Client: The target is a helix-hairpin-helix DNA-binding motif class 1 domain-containing protein from Pseudomonadaceae.

Target sequence: MRFIWIVTLLVLLSPWASACETDRGSAAKVISSLEQASLNINVADVTALQRLRGIGAVKAQAIVEHRQTHGAFASVDELLEVKGIGKALLQRNRTLLTVD

Starting antibody Fv: VH: QVQLVQSGAEVKKPGASVKVSCKASGYTFTKYGIHWVRQAPGQGLEWMGYILTAEGTASYHQNFKDRVTMTRDTSISTAYMELSRLRSDDTAVYYCARLSQSKPGVKGFGIWGQGTTVTVSS VL: DIVMSQSPSSLSASVGDRVTITCKSSQSLLASYAGRNRLAWYQQKPGKSPKLLIYWASSLQSGVPDRFSGSGSGTDFTLTISSLQPEDFATYYCQQSSGYWTFGQGTKLEIK

Predicted complex (target, then binder):
């Protein structure tokens, strides 16, 4: 990511650069967890829904169609009512999803 | 206040077309689809189809697929239903409807237009 | 289509009576989600739009009096009015939403 390279260039002015290689795993984990955000399936658009694993344009459209025609999702488990979304696909993404 | 307001009554001859409008207010129009339901005199409710207001795609019940077109204009928050090649048995009140918004997970048509009477007679 | 059959087609009752209306679907309405059923009940008075009473077969819509209740699962459903009031004389419809949307033929509740 450009952020990591920007930090590396700016670290010429910071002592943190000299420790990055030994803390590489920890810093990467922290950056990764800070970049992870819950996606609200009651408001996310088709583009945002496609960030989910195994969710392409067709499935993302089906999610939006379901909430527009059947009403807002009561819970993330209601995704099982959406065509093309099974238990395995839901479980792969569960920690990334919310309804509120 | 969430509201659906429909166009006025229509009298048509067999073979003509009718286009009913449904103007939405009080909510984000593109967040909810619009369903169309009709009711012939003394009869029950008959679902006709829906339109996805964001994308403008529609899905129709098989009984109407050859004669109905559902559209919308997002700039004025209005949905339309056009029924062509009218027959006398198309005489009915035509409703637009939307899902309730009283809380997350409600599953039913909680918001209805006032209805549009279409009379088809020779 | 999933066919919805209501019984009775009409009934007469007095204020204060307990009333039951049944609805049967040609296919199970049981959802994959949480053991719930995709079944709703509506009230309609002459010249008025339908009013949502019950969704998920048994969940009461906001603003609906608690004398209304829904029960049943799979293919057999019941709407109950525990103590009939003057404003409850209307036509009642069940509706499925498992395969598109279809309504029962209606049950007209008349004053005796």
């Amino acid at each position: 990511m450009r952020f990591i390279w920007i930090v590396t260039l700016l670290v010429l002015l910071s002592p943190w650069a000299s420790a990055c290689e030994t803390d590489r795993g920890s810093a990467a984990k922290v950056i990764s967890s800070l970049e992870q955000a819950s996606l609200n399936i009651n408001v996310a658009d088709v583009t945002a829904l496609q960030r989910l694993r195994g969710i392409g344009a067709v499935k993302a459209q089906a999610i939006v169609e379901h909430r527009q025609t059947h009403g807002a999702f009561a819970s993330v488990d209601e995704l099982l009512e959406v065509k093309g979304i099974g238990k395995a696909l839901l479980q792969r993404n569960r920690t990334l999803l919310t309804v509120d | 206040q969430v509201q659906l307001v429909q166009s006025g009554a229509e009298v048509k001859k067999p073979g003509a077309s009718v286009k009913v409008s449904c103007k939405a207010s009080g909510y984000t129009f593109t967040k909810y689809g619009i369903h169309w339901v009709r009711q012939a005199p003394g009869q029950g409710l008959e679902w006709m189809g829906y339109i996805l207001t964001a994308e403008g795609t529609a899905s129709y019940h098989q009984n109407f697929k050859d004669r109905v077109t559902m559209t919308r204009d997002t700039s004025i928050s209005t949905a339309y239903m056009e029924l062509s090649r009218l027959r006398s048995d198309d005489t009915a009140v035509y409703y637009c409807a939307r899902l309730s918004q009283s809380k997350p997970g409600v599953k039913g048509f909680g918001i209805w237009g006032q209805g549009t009477t279409v009379t088809v007679s020779s | 289509d999933i066919v919805m059959s209501q019984s009775p087609s009409s009934l007469s009752a007095s204020v204060g009576d307990r009333v039951t209306i049944t609805c049967k679907s040609s296919q199970s309405l049981l959802a994959s989600y949480a053991g719930r059923n995709r079944l709703a009940w509506y009230q309609q008075k002459p010249g008025k739009s339908p009013k949502l009473l019950i969704y998920w077969a048994s969940s009461l819509q906001s603003g609906v009096p608690d004398r209304f209740s829904g029960s049943g699962s799979g293919t057999d459903f019941t709407l109950t009015i525990s103590s009939l009031q003057p404003e409850d004389f209307a036509t009642y419809y069940c509706q499925q939403s498992s395969g598109y949307w279809t309504f029962g033929q209606g049950t007209k509740l008349e004053i005796k």

Consultant: All structures and binding effects here are computed, not measured, and may be mistaken.

Client: Numbering each chain sequentially, VL Ser32 hydrogen-bonds through its backbone to target Glu81, and VL Arg38 forms salt bridges with target Glu78 and Glu81. If I introduce VL S32D and R38Y, does predicted binding go down?

Consultant: Yes, it drops, and no reliable pose emerges. Removing a positive charge and adding a negative one beside two glutamates is probably unfavorable, though the swaps cannot be judged separately.

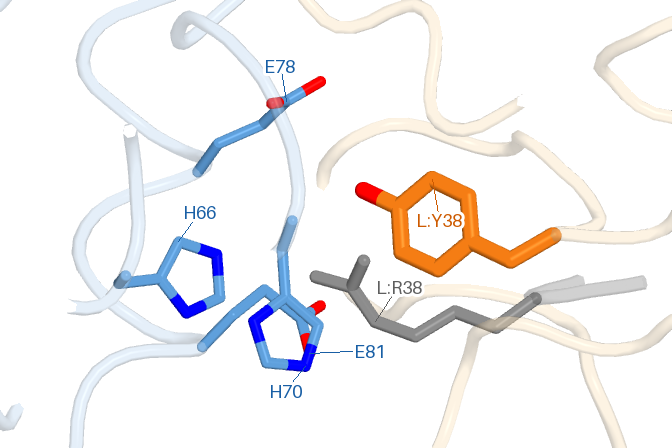
VL R38Y near target His66, His70, Glu78 and Glu81, with the old side chain gray, the new one orange and target residues blue. Here and below, any dashes link polar atoms that lie close in one sampled model; the text goes by what most predictions agree on, which may be fewer bonds.

Client: VH Leu99 rests against target His70 and Gly71. Would the VH L99R variant bind less well than the running best, still the starting design?

Consultant: Yes, it is predicted to bind far less well. Its placement is uncertain, but a long, charged side chain plausibly fits poorly where leucine packs.

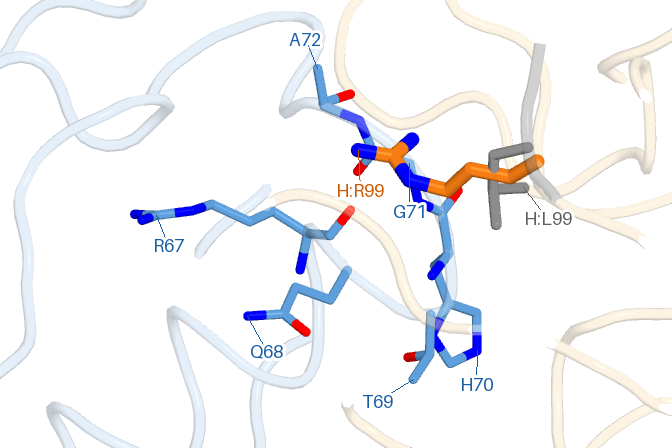
VH L99R overlaid on the earlier pose, beside target Arg67 through Ala72.

Client: VH Tyr32 grazes target Gln68, while VH Lys107 pairs with target Glu78 and hydrogen-bonds to the backbone of Gly71 and Ala72. How should the variant with VH Y32N and K107Y rank against the running best?

Consultant: About level in predicted binding, so neither swap is kept. VH Asn32 still grazes target Gln68, VH Tyr107 packs against target His70, and VL Tyr33 reaches target Leu80. This packing may offset the lost lysine contacts and the hydrogen bonds lost at VH His35 and Glu55.

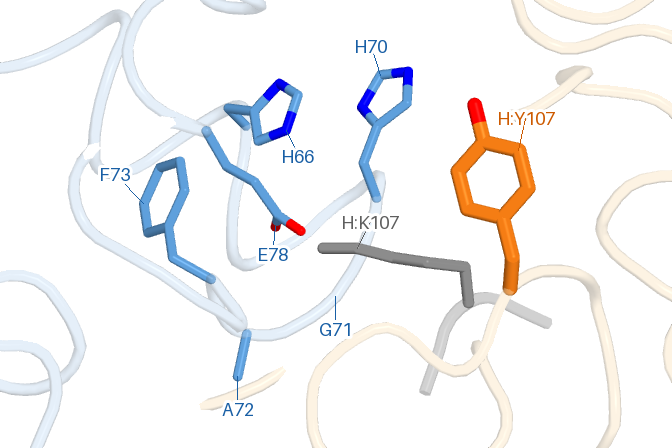
VH K107Y with target His66, His70, Gly71, Ala72 and Glu78.

Client: VL Trp101 lies against target Thr69 and His70. If I introduce VL W101P, does binding go down?

Consultant: Yes, predicted binding falls, with no dependable pose. Proline probably cannot replace the broad ring covering the end of this target helix, and it may also reshape the binder's loop.

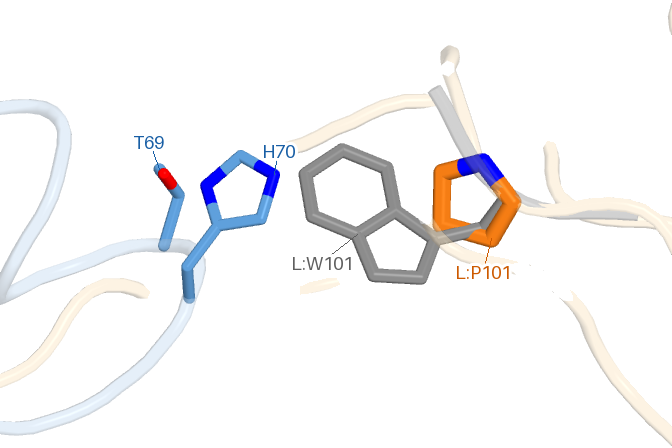
VL W101P overlaid on the earlier pose, with target Thr69 and His70.

Client: VH Tyr50 hydrogen-bonds to target Glu65 and leans on Thr69, and VH Glu55 hydrogen-bonds to target Gln61. Would VH Y50R with E55N bind less well than the running best?

Consultant: Yes, far less well in the prediction, and the binding geometry is unresolved. Arginine might seem a natural partner for target Glu65, but its length and charge may not suit the spot beside Thr69. Either swap could contribute.

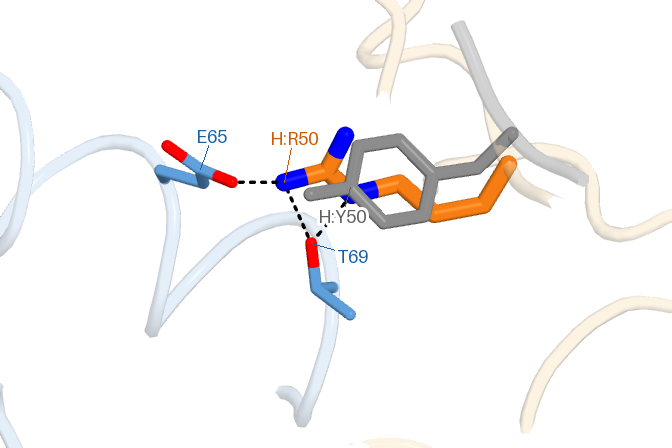
VH Y50R with target Glu65 and Thr69.

Client: VH Gly105 skims target Ala72, Phe73 and Ala74, and VL Trp56 just reaches target Glu78. Where should VH G105L with VL W56Y rank?

Consultant: Far below the running best in predicted binding, without a convincing pose. Such light contacts do not explain the loss, though the VH loop may need glycine's flexibility or small size.

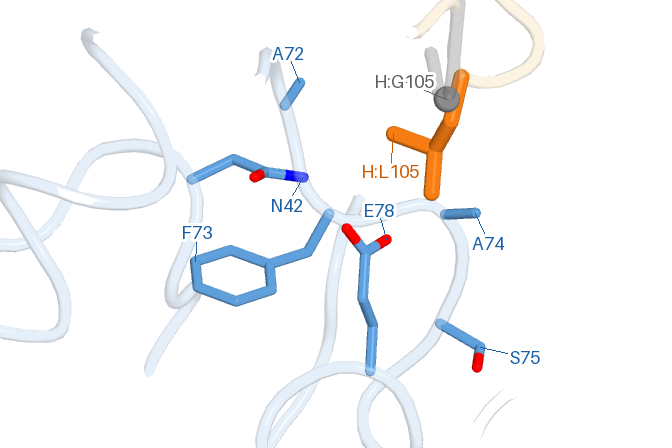
VH G105L overlaid on the earlier pose, near target Ala72, Phe73, Ala74 and Glu78.

Client: VL Ser32 has that backbone hydrogen bond to target Glu81. If I introduce VL S32M alone, does binding go down?

Consultant: Yes, it is predicted to drop sharply, and the complex cannot be placed reliably. Even a backbone contact can depend on the side chain: methionine may be too large for this loop's position.

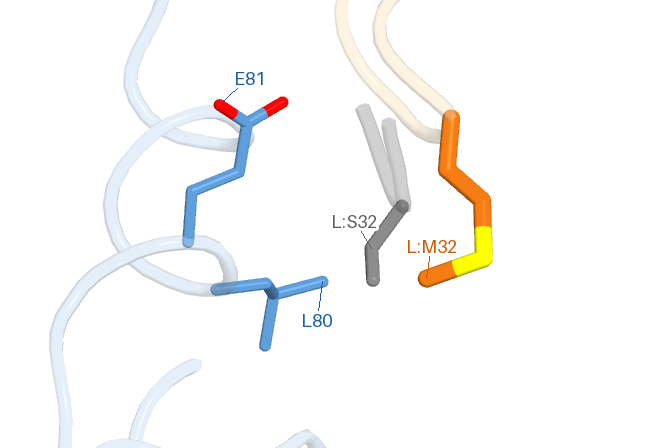
VL S32M with target Leu80 and Glu81.

Client: VH Lys31 lightly contacts target Asn42 and Gln68, and VH Ala54 brushes that same glutamine. Would VH K31R with A54S bind less well than the running best?

Consultant: No, it is expected to bind better, and both swaps carry forward. VH Ser54 and the backbone of VH Thr53 now hydrogen-bond to target Gln68, while VH Arg31 remains peripheral. VH Tyr50 gains packing against target Glu65, and VH Glu55 loses its bond to target Gln61. Supplying partners for the glutamine's amide probably helps, although neither swap is tested alone.

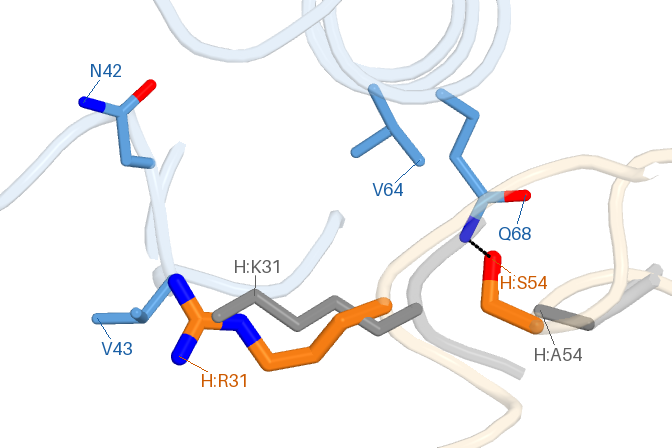
VH K31R and A54S with target Asn42, Val43, Val64 and Gln68.

Client: VH Gly33 hydrogen-bonds to target Gln68, backbone to backbone. How should VH G33P rank against the new running best?

Consultant: Far below it in predicted binding, with no trustworthy pose. Proline lacks a backbone amide hydrogen and restricts backbone angles, and either could disrupt this close approach.

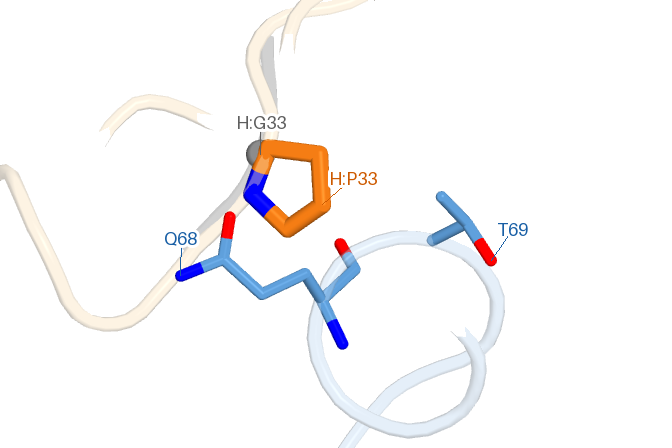
VH G33P overlaid on the earlier pose, with target Gln68 and Thr69.

Client: Take that same glycine on target Gln68, plus VL Ala31, which grazes target Glu81. If I introduce VH G33N and VL A31Y, does binding go down?

Consultant: Yes, predicted binding drops steeply, and no clear pose appears. Asparagine keeps the amide hydrogen, so there may simply be too little room for a side chain. The VL swap could also be responsible.

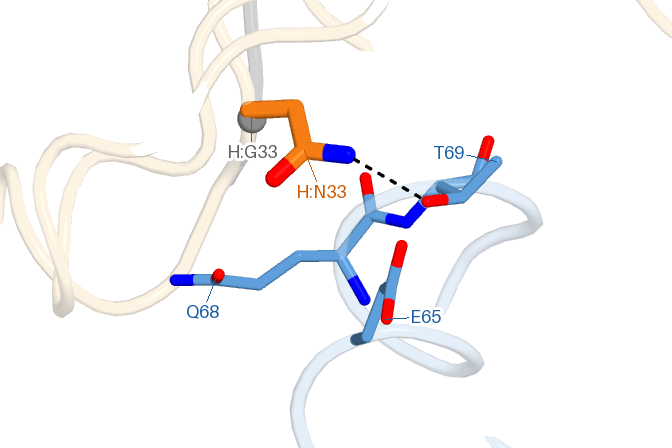
VH G33N with target Glu65, Gln68 and Thr69.

Client: VH Glu55 now only brushes target Val46 and Val64, and VL Gln61 has no lasting target contact. Would VH E55M with VL Q61A bind less well than the running best?

Consultant: No, the prediction improves, and this variant becomes the running best. VH Met55 packs against target Val64, and VH Thr53 adds a hydrogen bond to target Gln68, although contacts from VH Gly105 to target Ala72 and VL Tyr33 to target Ala74 disappear. Methionine plausibly suits the nonpolar valines better than glutamate does, but the VL swap may contribute indirectly.

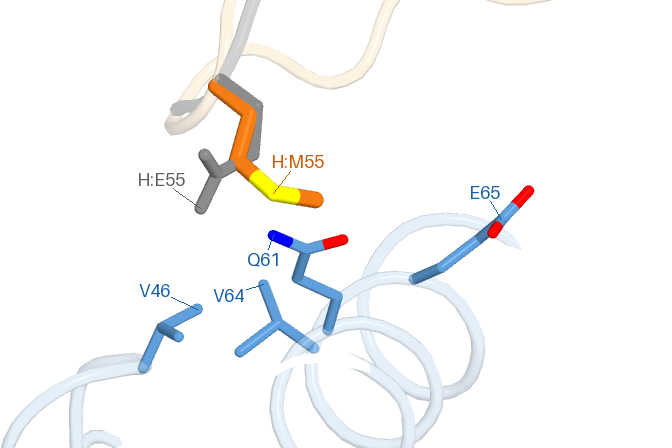
VH E55M with target Val46, Gln61, Val64 and Glu65.

Client: VH His35 sits against target Thr69 and hydrogen-bonds to its backbone, while VL Arg38 pairs with target Glu81. How should VH H35R with VL R38I rank?

Consultant: Far below the running best in modelled binding, with no settled pose. Isoleucine cannot form the salt bridge, and arginine may crowd target Thr69. Their shares of the loss are unknown.

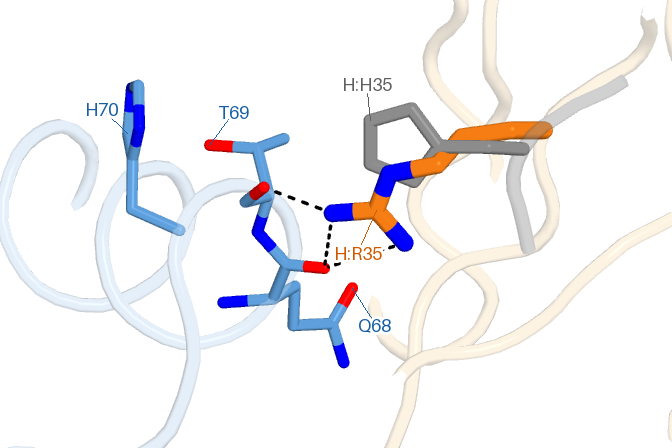
VH H35R with target Gln68, Thr69 and His70.

Client: VH Leu99 currently packs against target Thr69, His70 and Gly71. If I introduce VH L99V, does binding go down?

Consultant: No, predicted binding goes up, and the swap is kept. Valine touches the same residues, so the contacts alone do not explain the gain. Given the earlier arginine result, I infer a tight site that prefers a compact, nonpolar side chain.

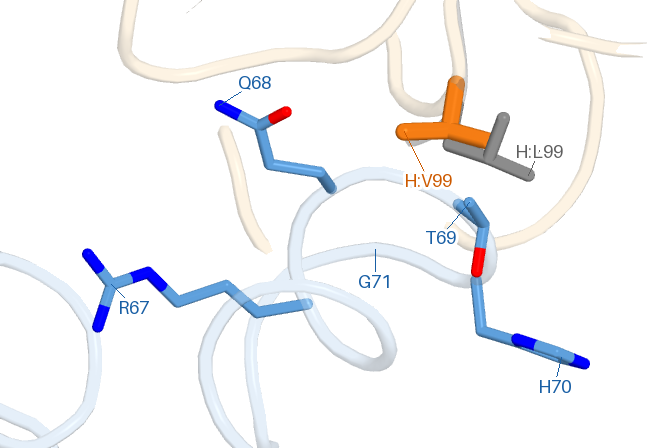
VH L99V with target Arg67 through Gly71.

Client: VH Leu52 lies across target Glu65 and Gln68, and VH Pro104 skims target Ala72. Would VH L52H with P104L bind less well than the running best?

Consultant: Yes, it is predicted to bind far less well. VH His52 hydrogen-bonds to target Gln68, VH Leu104 reaches target Val99, and VH Tyr32 meets target Gly71 and Ala72. However, packing is lost between VH position 52 and target Glu65, and between VH Met55 and target Val64. That helix packing may outweigh the new contacts, or losing proline may loosen the loop.

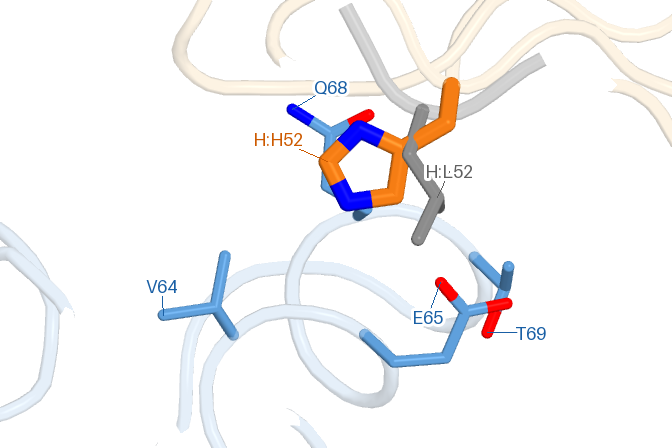
VH L52H with target Val64, Glu65, Gln68 and Thr69.

Client: VH Tyr50 hydrogen-bonds to target Glu65 and packs against it and Thr69. VL Tyr33 rests on target Leu80 and Lys87. Where should VH Y50T with VL Y33W rank?

Consultant: About level in predicted binding, so the running best stays. VH Thr50 retains only the packing against target Thr69, VL Trp33 shifts to target Asp77, Glu78 and Glu81, and VH Ser54 gains a backbone hydrogen bond to target Gln68. The bond to target Glu65 seems dispensable here.

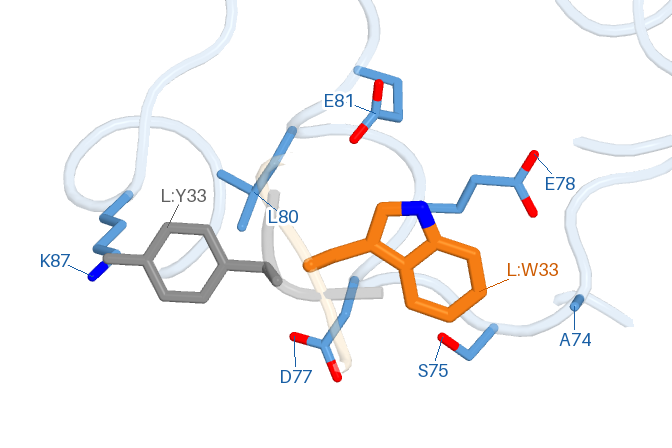
VL Y33W with target Asp77, Glu78, Leu80, Glu81 and Lys87.

Client: VL Arg38 packs and pairs with target Glu81, while VL Trp56 grazes target Ala74 and Glu78. If I introduce VL R38K and W56F, does binding go down?

Consultant: No, it is predicted to hold steady, and neither swap is adopted. VL Lys38 keeps the salt bridge, while VL Phe56 makes no consistent contact. VL Ser32 gains packing against target Leu80, and VL Tyr33 hydrogen-bonds to target Glu78. Positive charge probably matters at VL position 38, since both variants lacking it fare worse, though each carries another swap.

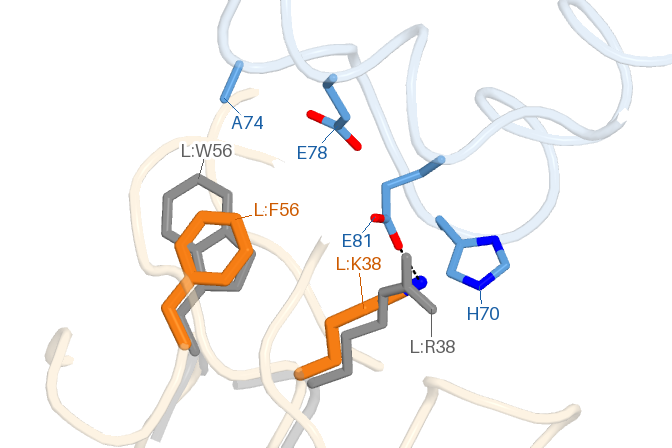
VL R38K and W56F with target His70, Ala74, Glu78 and Glu81.

Client: VL Ser32 bonds through its backbone to target Glu81, and VL Trp101 covers target Thr69 and His70. Would VL S32H with W101Q bind less well than the running best?

Consultant: Yes, weaker binding is expected. VL His32 only brushes target Glu81, and VL Gln101 hardly reaches target Thr69. VL Ser97 loses its backbone bond to target His70, while VL Ala34 gains one to target Glu81. Lost aromatic packing is a plausible cause, but so is enlarging the serine.

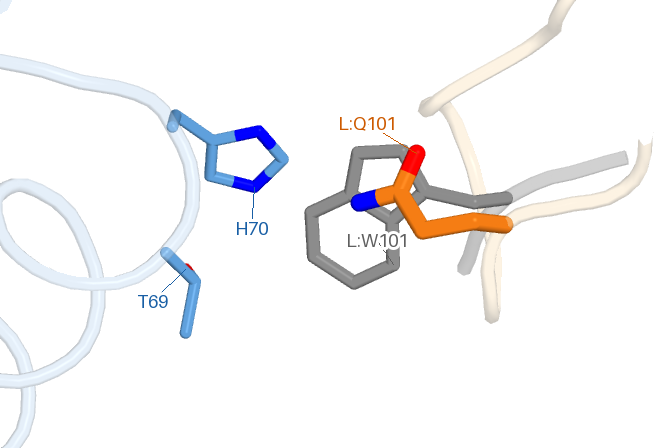
VL W101Q with target Thr69 and His70.

Client: VL Tyr33 still rests on target Leu80 and Lys87. How should VL Y33W alone rank against the running best?

Consultant: About level in predicted binding, so it is not kept. Tryptophan packs against target Asp77, Glu78 and Glu81 and hydrogen-bonds to Glu81, apparently an even trade. This also suggests that VH Y50T is roughly neutral in the earlier pair.

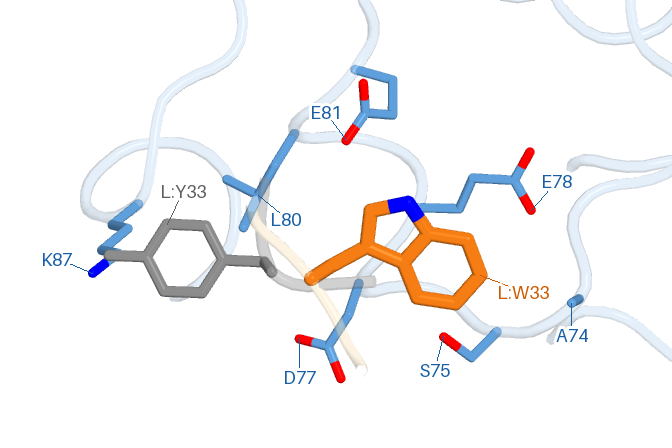
VL Y33W with target Asp77, Glu78, Leu80, Glu81 and Lys87.

Client: Which design is best overall?

Consultant: The one carrying VH K31R, A54S, E55M and L99V with VL Q61A. It is predicted to bind far better than the start, with a confidently modelled interface.

Final sequence: VH: QVQLVQSGAEVKKPGASVKVSCKASGYTFTRYGIHWVRQAPGQGLEWMGYILTSMGTASYHQNFKDRVTMTRDTSISTAYMELSRLRSDDTAVYYCARVSQSKPGVKGFGIWGQGTTVTVSS VL: DIVMSQSPSSLSASVGDRVTITCKSSQSLLASYAGRNRLAWYQQKPGKSPKLLIYWASSLASGVPDRFSGSGSGTDFTLTISSLQPEDFATYYCQQSSGYWTFGQGTKLEIK

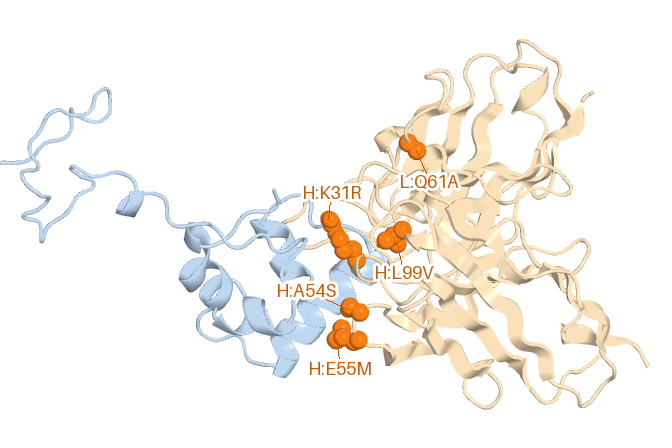
The whole final complex, with the target pale blue, the binder pale orange and side chains that differ from the start as orange spheres.

Client: What does this target want from a binder?

Consultant: The predictions favor a close fit along the target helix from Gln61 to His70. Target Gln68 takes hydrogen bonds from VH Thr53 and Ser54 and the backbones of VH Thr30 and Gly33, with nonpolar VH Leu52 and Met55 packing alongside. Around target Thr69 and His70, they favor compact VH Val99, hydrogen-bonding VH His35, aromatic VL Trp101 and the backbone of VL Ser97.

At target Glu81, they favor a positive residue at VL position 38 and a small serine at VL position 32. There is more latitude at VL position 33, which accepts tyrosine or tryptophan, and apparently at VH positions 50 and 107.

They argue against replacing VH Gly33, enlarging VL Ser32, removing the ring of VL Trp101 or putting arginine at VH position 99. Paired swaps also cast doubt on arginine at VH positions 35 and 50, and on changing VH Leu52, Pro104 or Gly105.